The surface of TonB covered by this antibody Fv combined a strand with exposed backbone, neighbouring helices and loops, and hydrophobic side chains interspersed with charges. All structures and shifts in binding described here came from computation, not experiment.

Target sequence: MMKISRAFLFAGCCLISACTSQMKGVAPEQLVSTPPVYPYYALANHLDGEVKIRFDVGANGKVEKMWILTSEPQHLFDDAVISAVAKWRFESNKPYKGMTKTIRFKLNNAG

Starting Fv: VH: QVQLVQSGGGVVQPGRSLKLSCLASGYTIDDQFINWVKQRPGRGLEWIGRIIQVLDYPHYNQDFKDRFTISRDKSKNTLYLQMNSLRPEDTAVYYCARKKDNVFEDWGQGTLVTVSS VL: DIQMTQSPSTLSASVGDRVTITCKASENIYSGLSWYQQKPGKAPKLLIYGASNLVTGVPSRFSGSGSGTDFTLTISSLQPDDFATYYCGQDYNSLQTFGQGTKVEVK

Backbone model:
């Protein structure tokens, strides 16, 4: 919590990059949320799954880095998730590290 | 039509490093996985790892992760295999290969690496 | 990792023979298996995907069967062009693994 009147150094700068190191900024909104393509073998065999990821959004609104935190079944949906994440777009000029998301693969409720 | 053109092989001494290149020709491979595969003389195929061009998230066979690094240069539509601390058992033909629909449809021509004194 | 075991490692055959090569996965991969042919000095070539789907342009004497853990590549009548090494590979998940190969050679 920061008072605008006490923080003349920050009141004018809180919307500028100099303030970002002191406050956790608002995460960028996702503008393009391309759903993963269901892998053929999983679709054909009615296999459901879930992949939890962590990722970093760059200033250009694209994902720069990602990590798979958990994947069930192991490795089955990984490439589908990576391919989708590669196409995601977020608000520009709001870089943010350590975003998390859970992607669920369920037939009859998938995309 | 996709063509994967490989370069960067050669003869090197043990303990040295080598960087192999895989250039996609004919179109952009931004959203496709390119894989590296090793084949020792008279031996089978061994998957090294893969990366998608647009995202810096390579994934490796654990047998190679400590000495081999996969990277990319989007501006050149090129992927690399950096091989460090080379050993005689790394003598092999190295392929890059594009997976489409979960199968390896397109293969580079292979690059021979020979590790010997 | 899903281990893929091919047999036999080497097979001697004559033109006209029926050739059968087997591939066993260490766990259920459903139909996520491909077969590749490789000739000396060349990259592998995809023959069959999804266990039984023949790639366009591959001769109909090639066929694949199986599901789960046990898979078979069959050449119904071996031709001179078929002397090569054959590999299975699992496509079920992203940790790609291959069988060790089966060399089909002239008897």
């Amino acid at each position: 919590m920061m008072k605008i009147s006490r923080a003349f150094l920050f009141a004018g700068c809180c919307l500028i990059s100099a303030c970002t190191s002191q406050m956790k900024g608002v995460a960028p909104e996702q503008l393009v949320s391309t759903p993963p393509v269901y892998p053929y073998y999983a679709l054909a065999n009615h296999l459901d799954g879930e992949v939890k990821i962590r990722f970093d959004v760059g200033a250009n609104g694209k994902v720069e880095k990602m990590w798979i935190l958990t994947s069930e079944p192991q490795h089955l949906f990984d490439d589908a998730v990576i391919s989708a994440v590669a196409k995601w777009r977020f608000e520009s000029n709001k870089p943010y590290k350590g975003m998390t998301k859970t992607i669920r693969f369920k037939l009859n409720n998938a995309g | 039509q996709v063509q994967l053109v490989q370069s960067g092989g050669g003869v090197v001494q043990p303990g040295r490093s080598l960087k192999l290149s895989c250039l996609a020709s004919g179109y952009t491979i931004d959203d496709q996985f390119i894989n590296w595969v090793k084949q020792r003389p008279g031996r089978g195929l061994e998957w090294i790892g893969r990366i998608i061009q647009v995202l810096d998230y390579p994934h490796y066979n654990q047998d190679f992760k400590d000495r081999f690094t996969i990277s990319r240069d989007k501006s050149k539509n090129t992927l690399y295999l950096q091989m460090n601390s080379l050993r005689p058992e790394d003598t092999a033909v190295y392929y890059c290969a594009r997976k489409k629909d979960n199968v390896f449809e397109d293969w580079g021509q292979g690059t021979l690496v020979t590790v010997s004194s | 990792d899903i281990q893929m075991t091919q047999s036999p490692s080497t097979l001697s055959a004559s033109v006209g023979d029926r050739v059968t090569i087997t591939c066993k996965a260490s766990e259920n991969i459903y139909s996520g298996l491909s077969w590749y042919q490789q000739k000396p000095g060349k990259a592998p070539k995809l023959l069959i995907y999804g266990a039984s789907n023949l790639v366009t342009g591959v001769p109909s004497r090639f066929s694949g069967s199986g599901s789960g853990t046990d898979f078979t590549l069959t050449i119904s009548s071996l031709q001179p062009d078929d002397f090569a090494t054959y590999y299975c590979g699992q496509d079920y998940n992203s940790l790609q693994t291959f069988g060790q190969g089966t060399k089909v050679e002239v008897k």

Numbering runs sequentially along each chain. Antibody residues are labelled heavy or light, and all others belong to TonB.

In the starting design, the first template, heavy CDR-H2 lay across Met66, Trp67, Ile68 and Ile82. Heavy Arg50 and heavy Asp31 formed salt bridges with Asp79 and Lys87 respectively, while the light chain covered Asn45, Leu47, His75 and Leu76.

Round 1 introduced heavy p.Asn102Phe, and predicted binding stayed about the same. In CDR-H3, the asparagine had only grazed Pro39 and Tyr41, whereas the ring rested on Pro39 and Tyr40. Aromatic rings often pair well with proline, but this contact brought no clear benefit here, and the change was not kept.

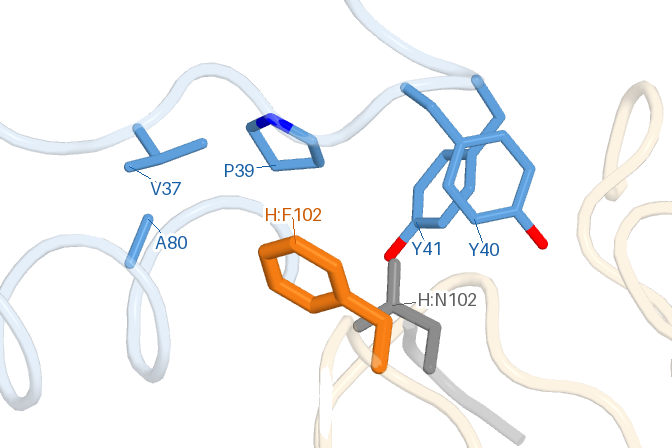
Heavy p.Asn102Phe is shown near Pro39, Tyr40 and Tyr41, with the old side chain gray, the new one orange and TonB residues blue. Each close-up shows one of several predicted models, with close polar atoms joined by dashes; some don't hold up in repeat predictions, and the text doesn't count them.

Round 2 combined heavy p.Leu55Val with light p.Ser31Asn and p.Gly32Ala, leaving predicted binding similar. The CDR-H2 valine retained Met66 and exchanged Val63 for Lys65 and Ala86. In CDR-L1, the asparagine hydrogen-bonded to Asn45 and the alanine met Tyr41. Heavy Asp56 gained a backbone hydrogen bond with Glu64 while light Ser94 lost one with His75, so gains and losses may have cancelled. The template stood.

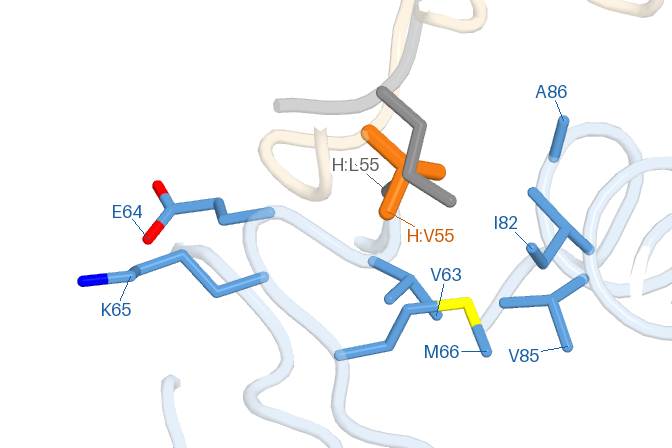
Heavy p.Leu55Val is shown among Val63, Lys65, Met66 and Ala86.

In round 3, light p.Ser31Met, p.Asn93Thr and p.Leu95Ser gave weaker predicted binding and were dropped. The methionine scarcely reached Tyr41, and the threonine preserved contact with His75. Light Ser95, however, largely lost the leucine's hold on that histidine, suggesting that CDR-L3 needed nonpolar bulk there.

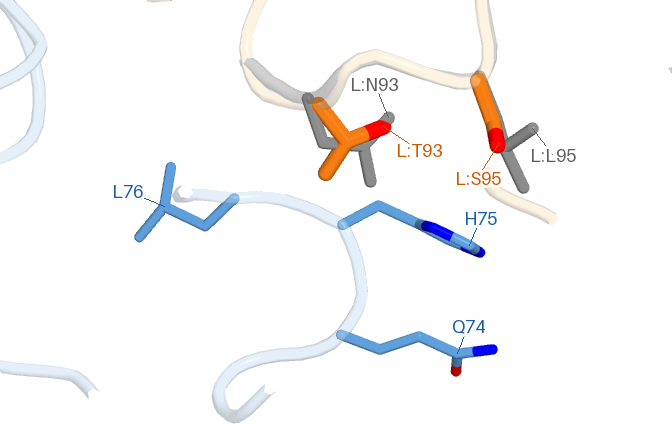
Light p.Asn93Thr and p.Leu95Ser appear beside Gln74, His75 and Leu76.

Round 4 tried light p.Gly32Val, p.Gly50Val and p.Asp91Ile; predicted binding was weaker, and none was retained. The valine at light position 32 settled against Tyr41, light Val50 found no lasting partner, and light Ile91 remained marginal to Tyr41. Heavy Lys99 even gained a salt bridge with Asp79, so the contacts did not explain the decline.

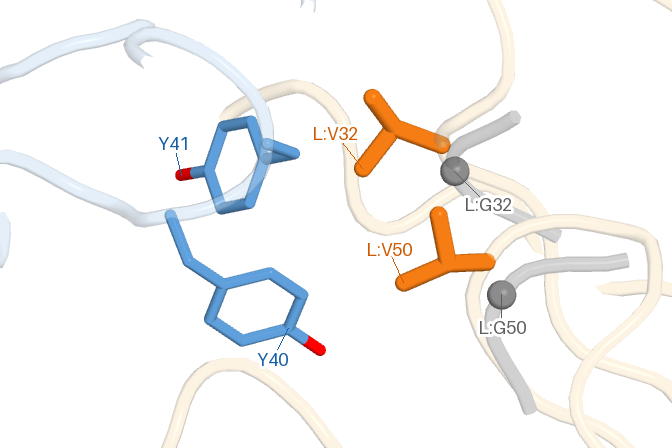
Light p.Gly32Val and p.Gly50Val are drawn with Tyr40 and Tyr41.

With heavy p.Ile52Val and p.Leu55Tyr plus light p.Tyr30Glu, round 5 made predicted binding far weaker. The original residues had covered Ile82 and Ser83, Val63 and Met66, and Asn45 and Leu47, respectively. The variant could not be placed reliably on TonB, so its contacts were unknown. Disturbing several packing sites together may have been too much, and the template remained.

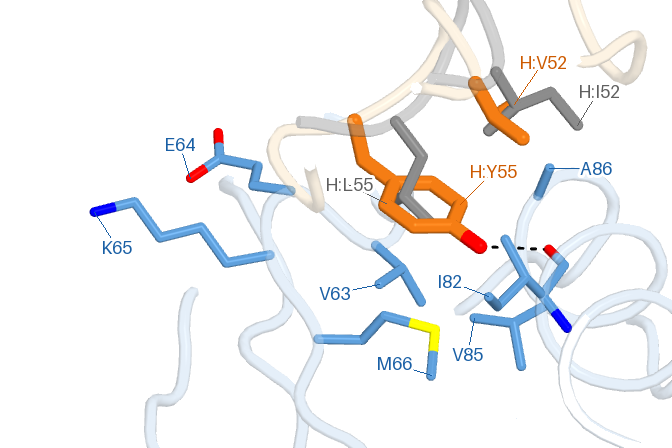
Heavy p.Leu55Tyr and p.Ile52Val are shown with Val63, Met66, Ile82 and Ala86.

Round 6 brought light p.Tyr30Leu, p.Asn93Gln and p.Ser94Leu, which weakened predicted binding and were discarded. Light Leu30 kept Asn45 but lost Leu47. Light Leu94 leaned on His75 in place of the earlier backbone hydrogen bond, while light positions 93 and 95 lost their packing there. A looser fit around His75 plausibly contributed.

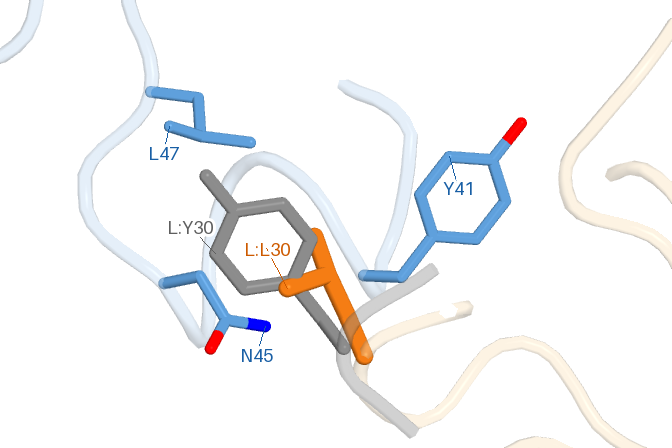
Light p.Tyr30Leu appears near Tyr41, Asn45 and Leu47.

Round 7 joined heavy p.Asp31Tyr, p.Leu55Val and p.Asn102Phe, and predicted binding was stronger. In CDR-H1, the tyrosine gave up the Lys87 salt bridge but lay against Ala86 and Lys87 and hydrogen-bonded to Arg89, a setting suited to a ring with a polar tip. The valine repeated its round 2 contacts, again accompanied by the backbone bond from heavy Asp56 to Glu64. The phenylalanine covered Pro39, Tyr40 and Ala80. Only the tyrosine was previously untried, but it may have depended on its companions. All three entered the template.

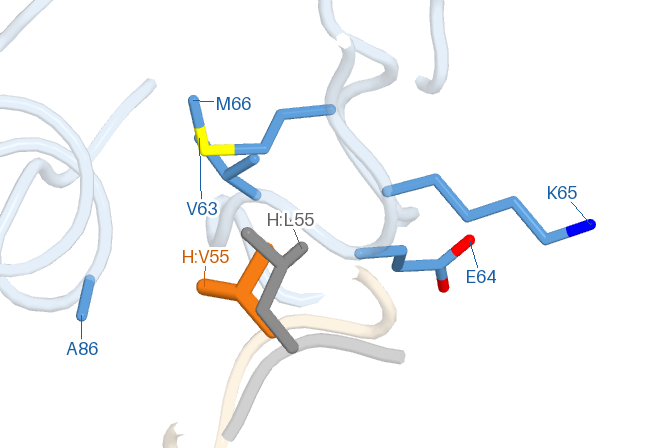
Heavy p.Leu55Val is shown near Lys65, Met66 and Ala86, with the old binder overlaid on the new pose.

In round 8, heavy p.Tyr31Leu with light p.Tyr30Phe and p.Gly50Phe produced weaker predicted binding, so the template held. The leucine kept Ala86 and Lys87 but could not hydrogen-bond to Arg89. Light Phe30 preserved the old contacts. Light Phe50, in CDR-L2, traded a backbone bond to Tyr40 for packing against Tyr41, which lost its bonds to the backbones of light Asp91 and light Tyr92. The added packing probably failed to repay these polar losses.

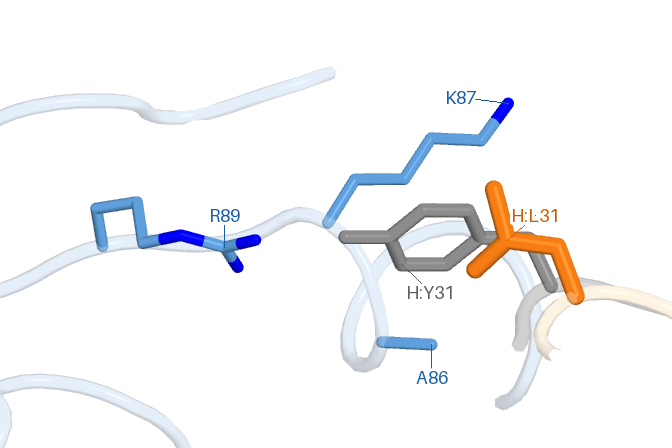
Heavy p.Tyr31Leu is drawn beside Ala86, Lys87 and Arg89.

Round 9 tested heavy p.Phe104Leu with light p.Ser31Asn and p.Gly32Ala, yielding stronger predicted binding and a new template. Both light residues now pressed against Tyr41, which their predecessors had only brushed. Heavy position 104 had no persistent target contact before or after. Heavy Lys99 gained a salt bridge with Asp79, while light Ser94 lost its bond with His75. Since the light pair had brought no net gain in round 2, the leucine may have helped indirectly, or the altered template may have mattered.

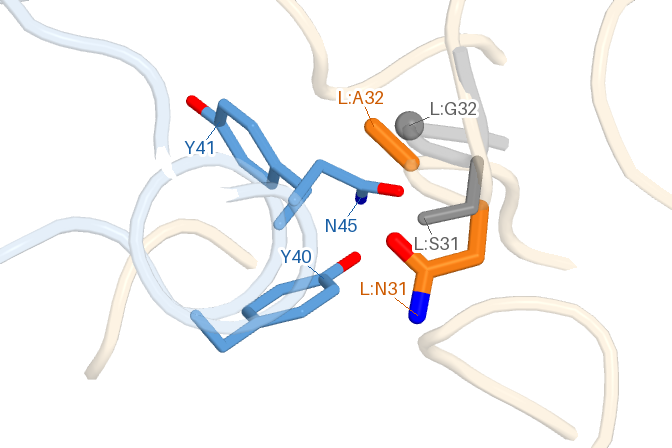
Light p.Ser31Asn and p.Gly32Ala appear with Tyr40, Tyr41 and Asn45.

After heavy p.Asp56Glu and p.Tyr57Phe plus light p.Asn31Glu in round 10, predicted binding was essentially unchanged, and none was adopted. Heavy Glu56 maintained the backbone bond with Glu64. Heavy Phe57 lost the hydrogen bond to Ile68 but kept all the tyrosine's packing, hinting that the ring mattered more than the hydroxyl. Light Glu31 exchanged Tyr41 contact for a bond to Asn45, and light Asp91 lost its bond to Tyr40.

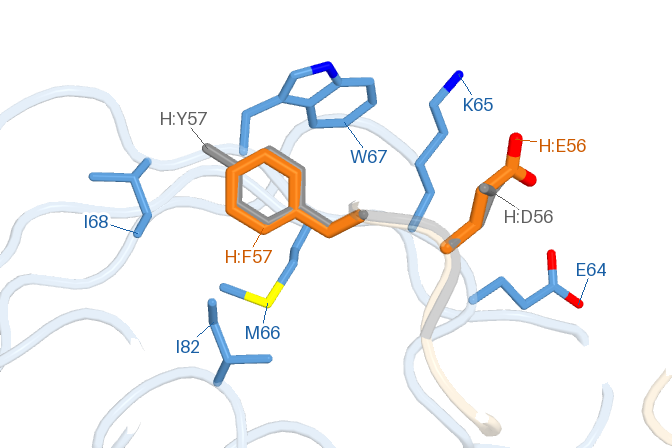
Heavy p.Tyr57Phe and p.Asp56Glu are shown along Glu64 to Ile68, with Ile82.

Round 11 made a single change, heavy p.Phe33Leu, and predicted binding became stronger. The smaller CDR-H1 side chain stayed against Asp79 but released Ile82. Elsewhere, heavy Ile52 reached Ala86 and light Ser94 recovered its bond with His75, although light Asn31 slipped from Tyr41. Removing bulk may have let the loops seat more comfortably. The leucine joined the template.

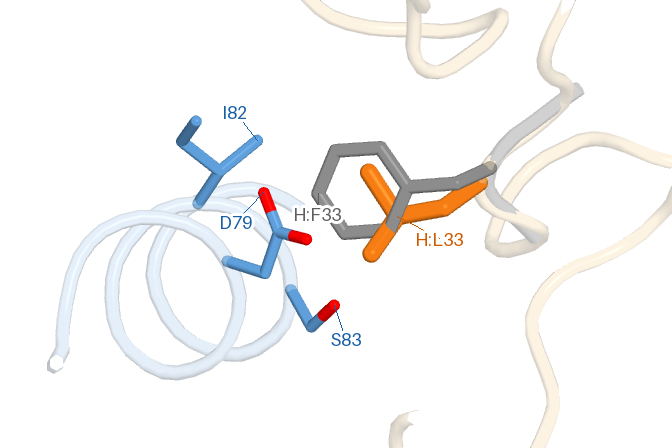
Heavy p.Phe33Leu is drawn near Asp79, Ile82 and Ser83.

Heavy p.Tyr31Arg, p.Asp56Lys and p.Phe102Gln followed in round 12; predicted binding was far weaker, and they were rejected. The arginine lost the bond to Arg89 and placed positive charge near both it and Lys62. The lysine preserved the aspartate's contacts. The glutamine met only Pro39 and Tyr41, where the ring had spanned Val37 to Tyr40, Asp79 and Ala80. Heavy Tyr57 also lost its bond to Ile68. Repulsion and reduced hydrophobic burial were both likely contributors.

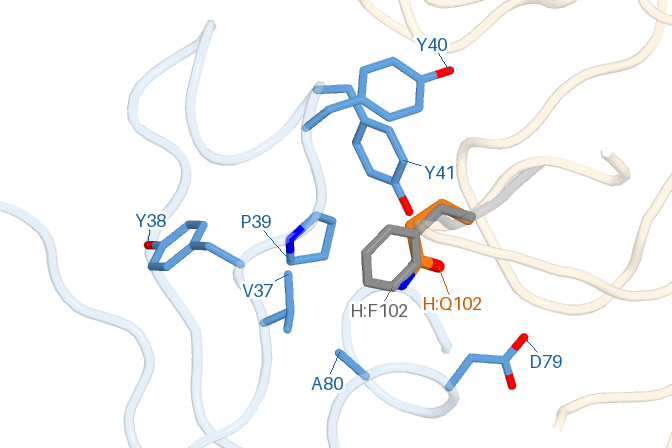
Heavy p.Phe102Gln appears among Val37 to Tyr41, Asp79 and Ala80.

Round 13 introduced heavy p.Lys100His and p.Asp101Asn with light p.Asn31Gln, and predicted binding held level. The two CDR-H3 positions remained peripheral, with at most a glancing contact to Tyr40. The glutamine bonded to Asn45 as the template's asparagine did, suggesting that either amide served. The template was unchanged.

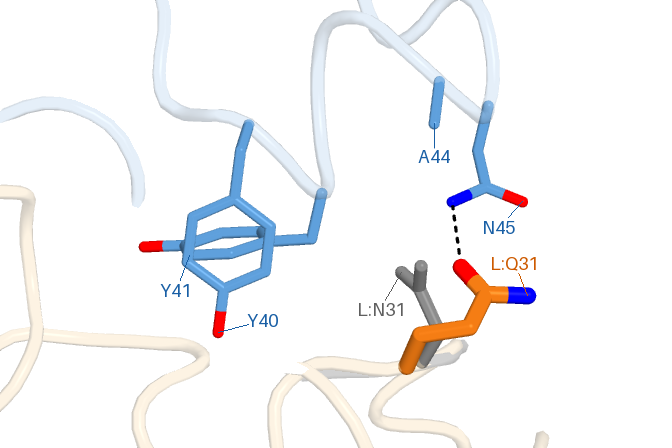
Light p.Asn31Gln is shown beside Tyr41, Ala44 and Asn45.

In round 14, heavy p.Asp30Glu and p.Asp56Glu with light p.Val55Gln made no appreciable difference to predicted binding and were set aside. Heavy position 30 and light position 55 engaged TonB steadily in neither form. Heavy Glu56 added a backbone bond with Met66 to the one with Glu64.

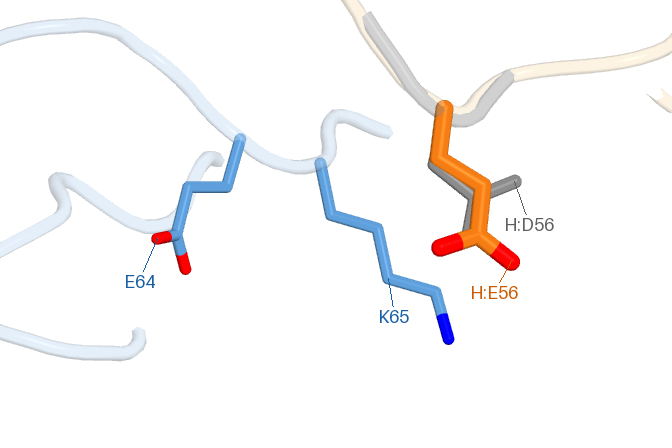
Heavy p.Asp56Glu is drawn with Glu64 and Lys65.

Round 15 tested heavy p.Asp56Glu alone, and predicted binding was again comparable, leaving the template in place. The Met66 bond reappeared, while heavy Ile52 lost Ala86. Heavy position 56 hydrogen-bonded through its backbone, which probably explained its indifference to the longer side chain.

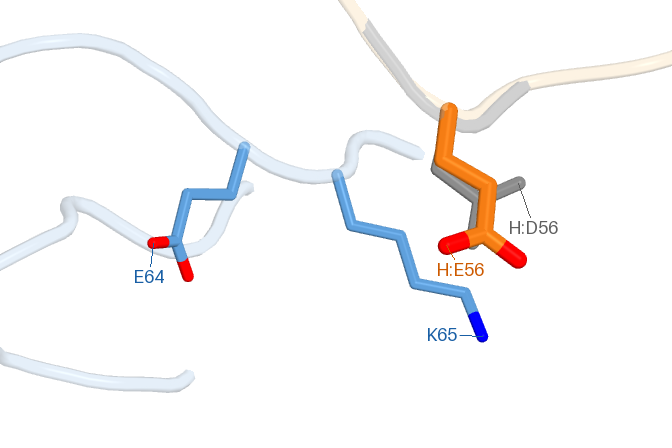
Heavy p.Asp56Glu appears next to Glu64 and Lys65.

The best design was the round 11 template, with far stronger predicted binding than the start and a confidently modelled interface. It carried heavy p.Asp31Tyr, p.Phe33Leu, p.Leu55Val, p.Asn102Phe and p.Phe104Leu, plus light p.Ser31Asn and p.Gly32Ala.

Final Fv: VH: QVQLVQSGGGVVQPGRSLKLSCLASGYTIDYQLINWVKQRPGRGLEWIGRIIQVVDYPHYNQDFKDRFTISRDKSKNTLYLQMNSLRPEDTAVYYCARKKDFVLEDWGQGTLVTVSS VL: DIQMTQSPSTLSASVGDRVTITCKASENIYNALSWYQQKPGKAPKLLIYGASNLVTGVPSRFSGSGSGTDFTLTISSLQPDDFATYYCGQDYNSLQTFGQGTKVEVK

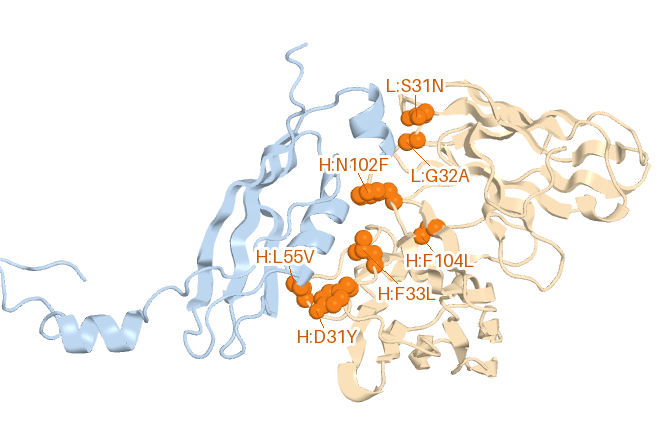
The whole final complex shows TonB in pale blue and the Fv in pale orange, with side chains that differ from the start as orange spheres.

For this surface, the predictions favored aromatic rings at three heavy positions: 31, with a hydroxyl for Arg89; 57, over Met66 to Ile68; and 102, over the Pro39 patch. They favored leucine over phenylalanine at heavy 33, the only gain isolated to one change. The preferred combination also had valine at heavy 55, leucine at heavy 104, backbone pairing from heavy 56 to Glu64, and positive charges at heavy 50 and 99 facing Asp79. On the light chain, it had tyrosine at 30 over Leu47, a polar residue at 31 for Asn45, alanine at 32 against Tyr41, and the original CDR-L3 around His75. The predictions disfavored combinations that put positive charge at heavy 31, replaced the ring at heavy 102, enlarged light Gly50 or thinned the packing around His75.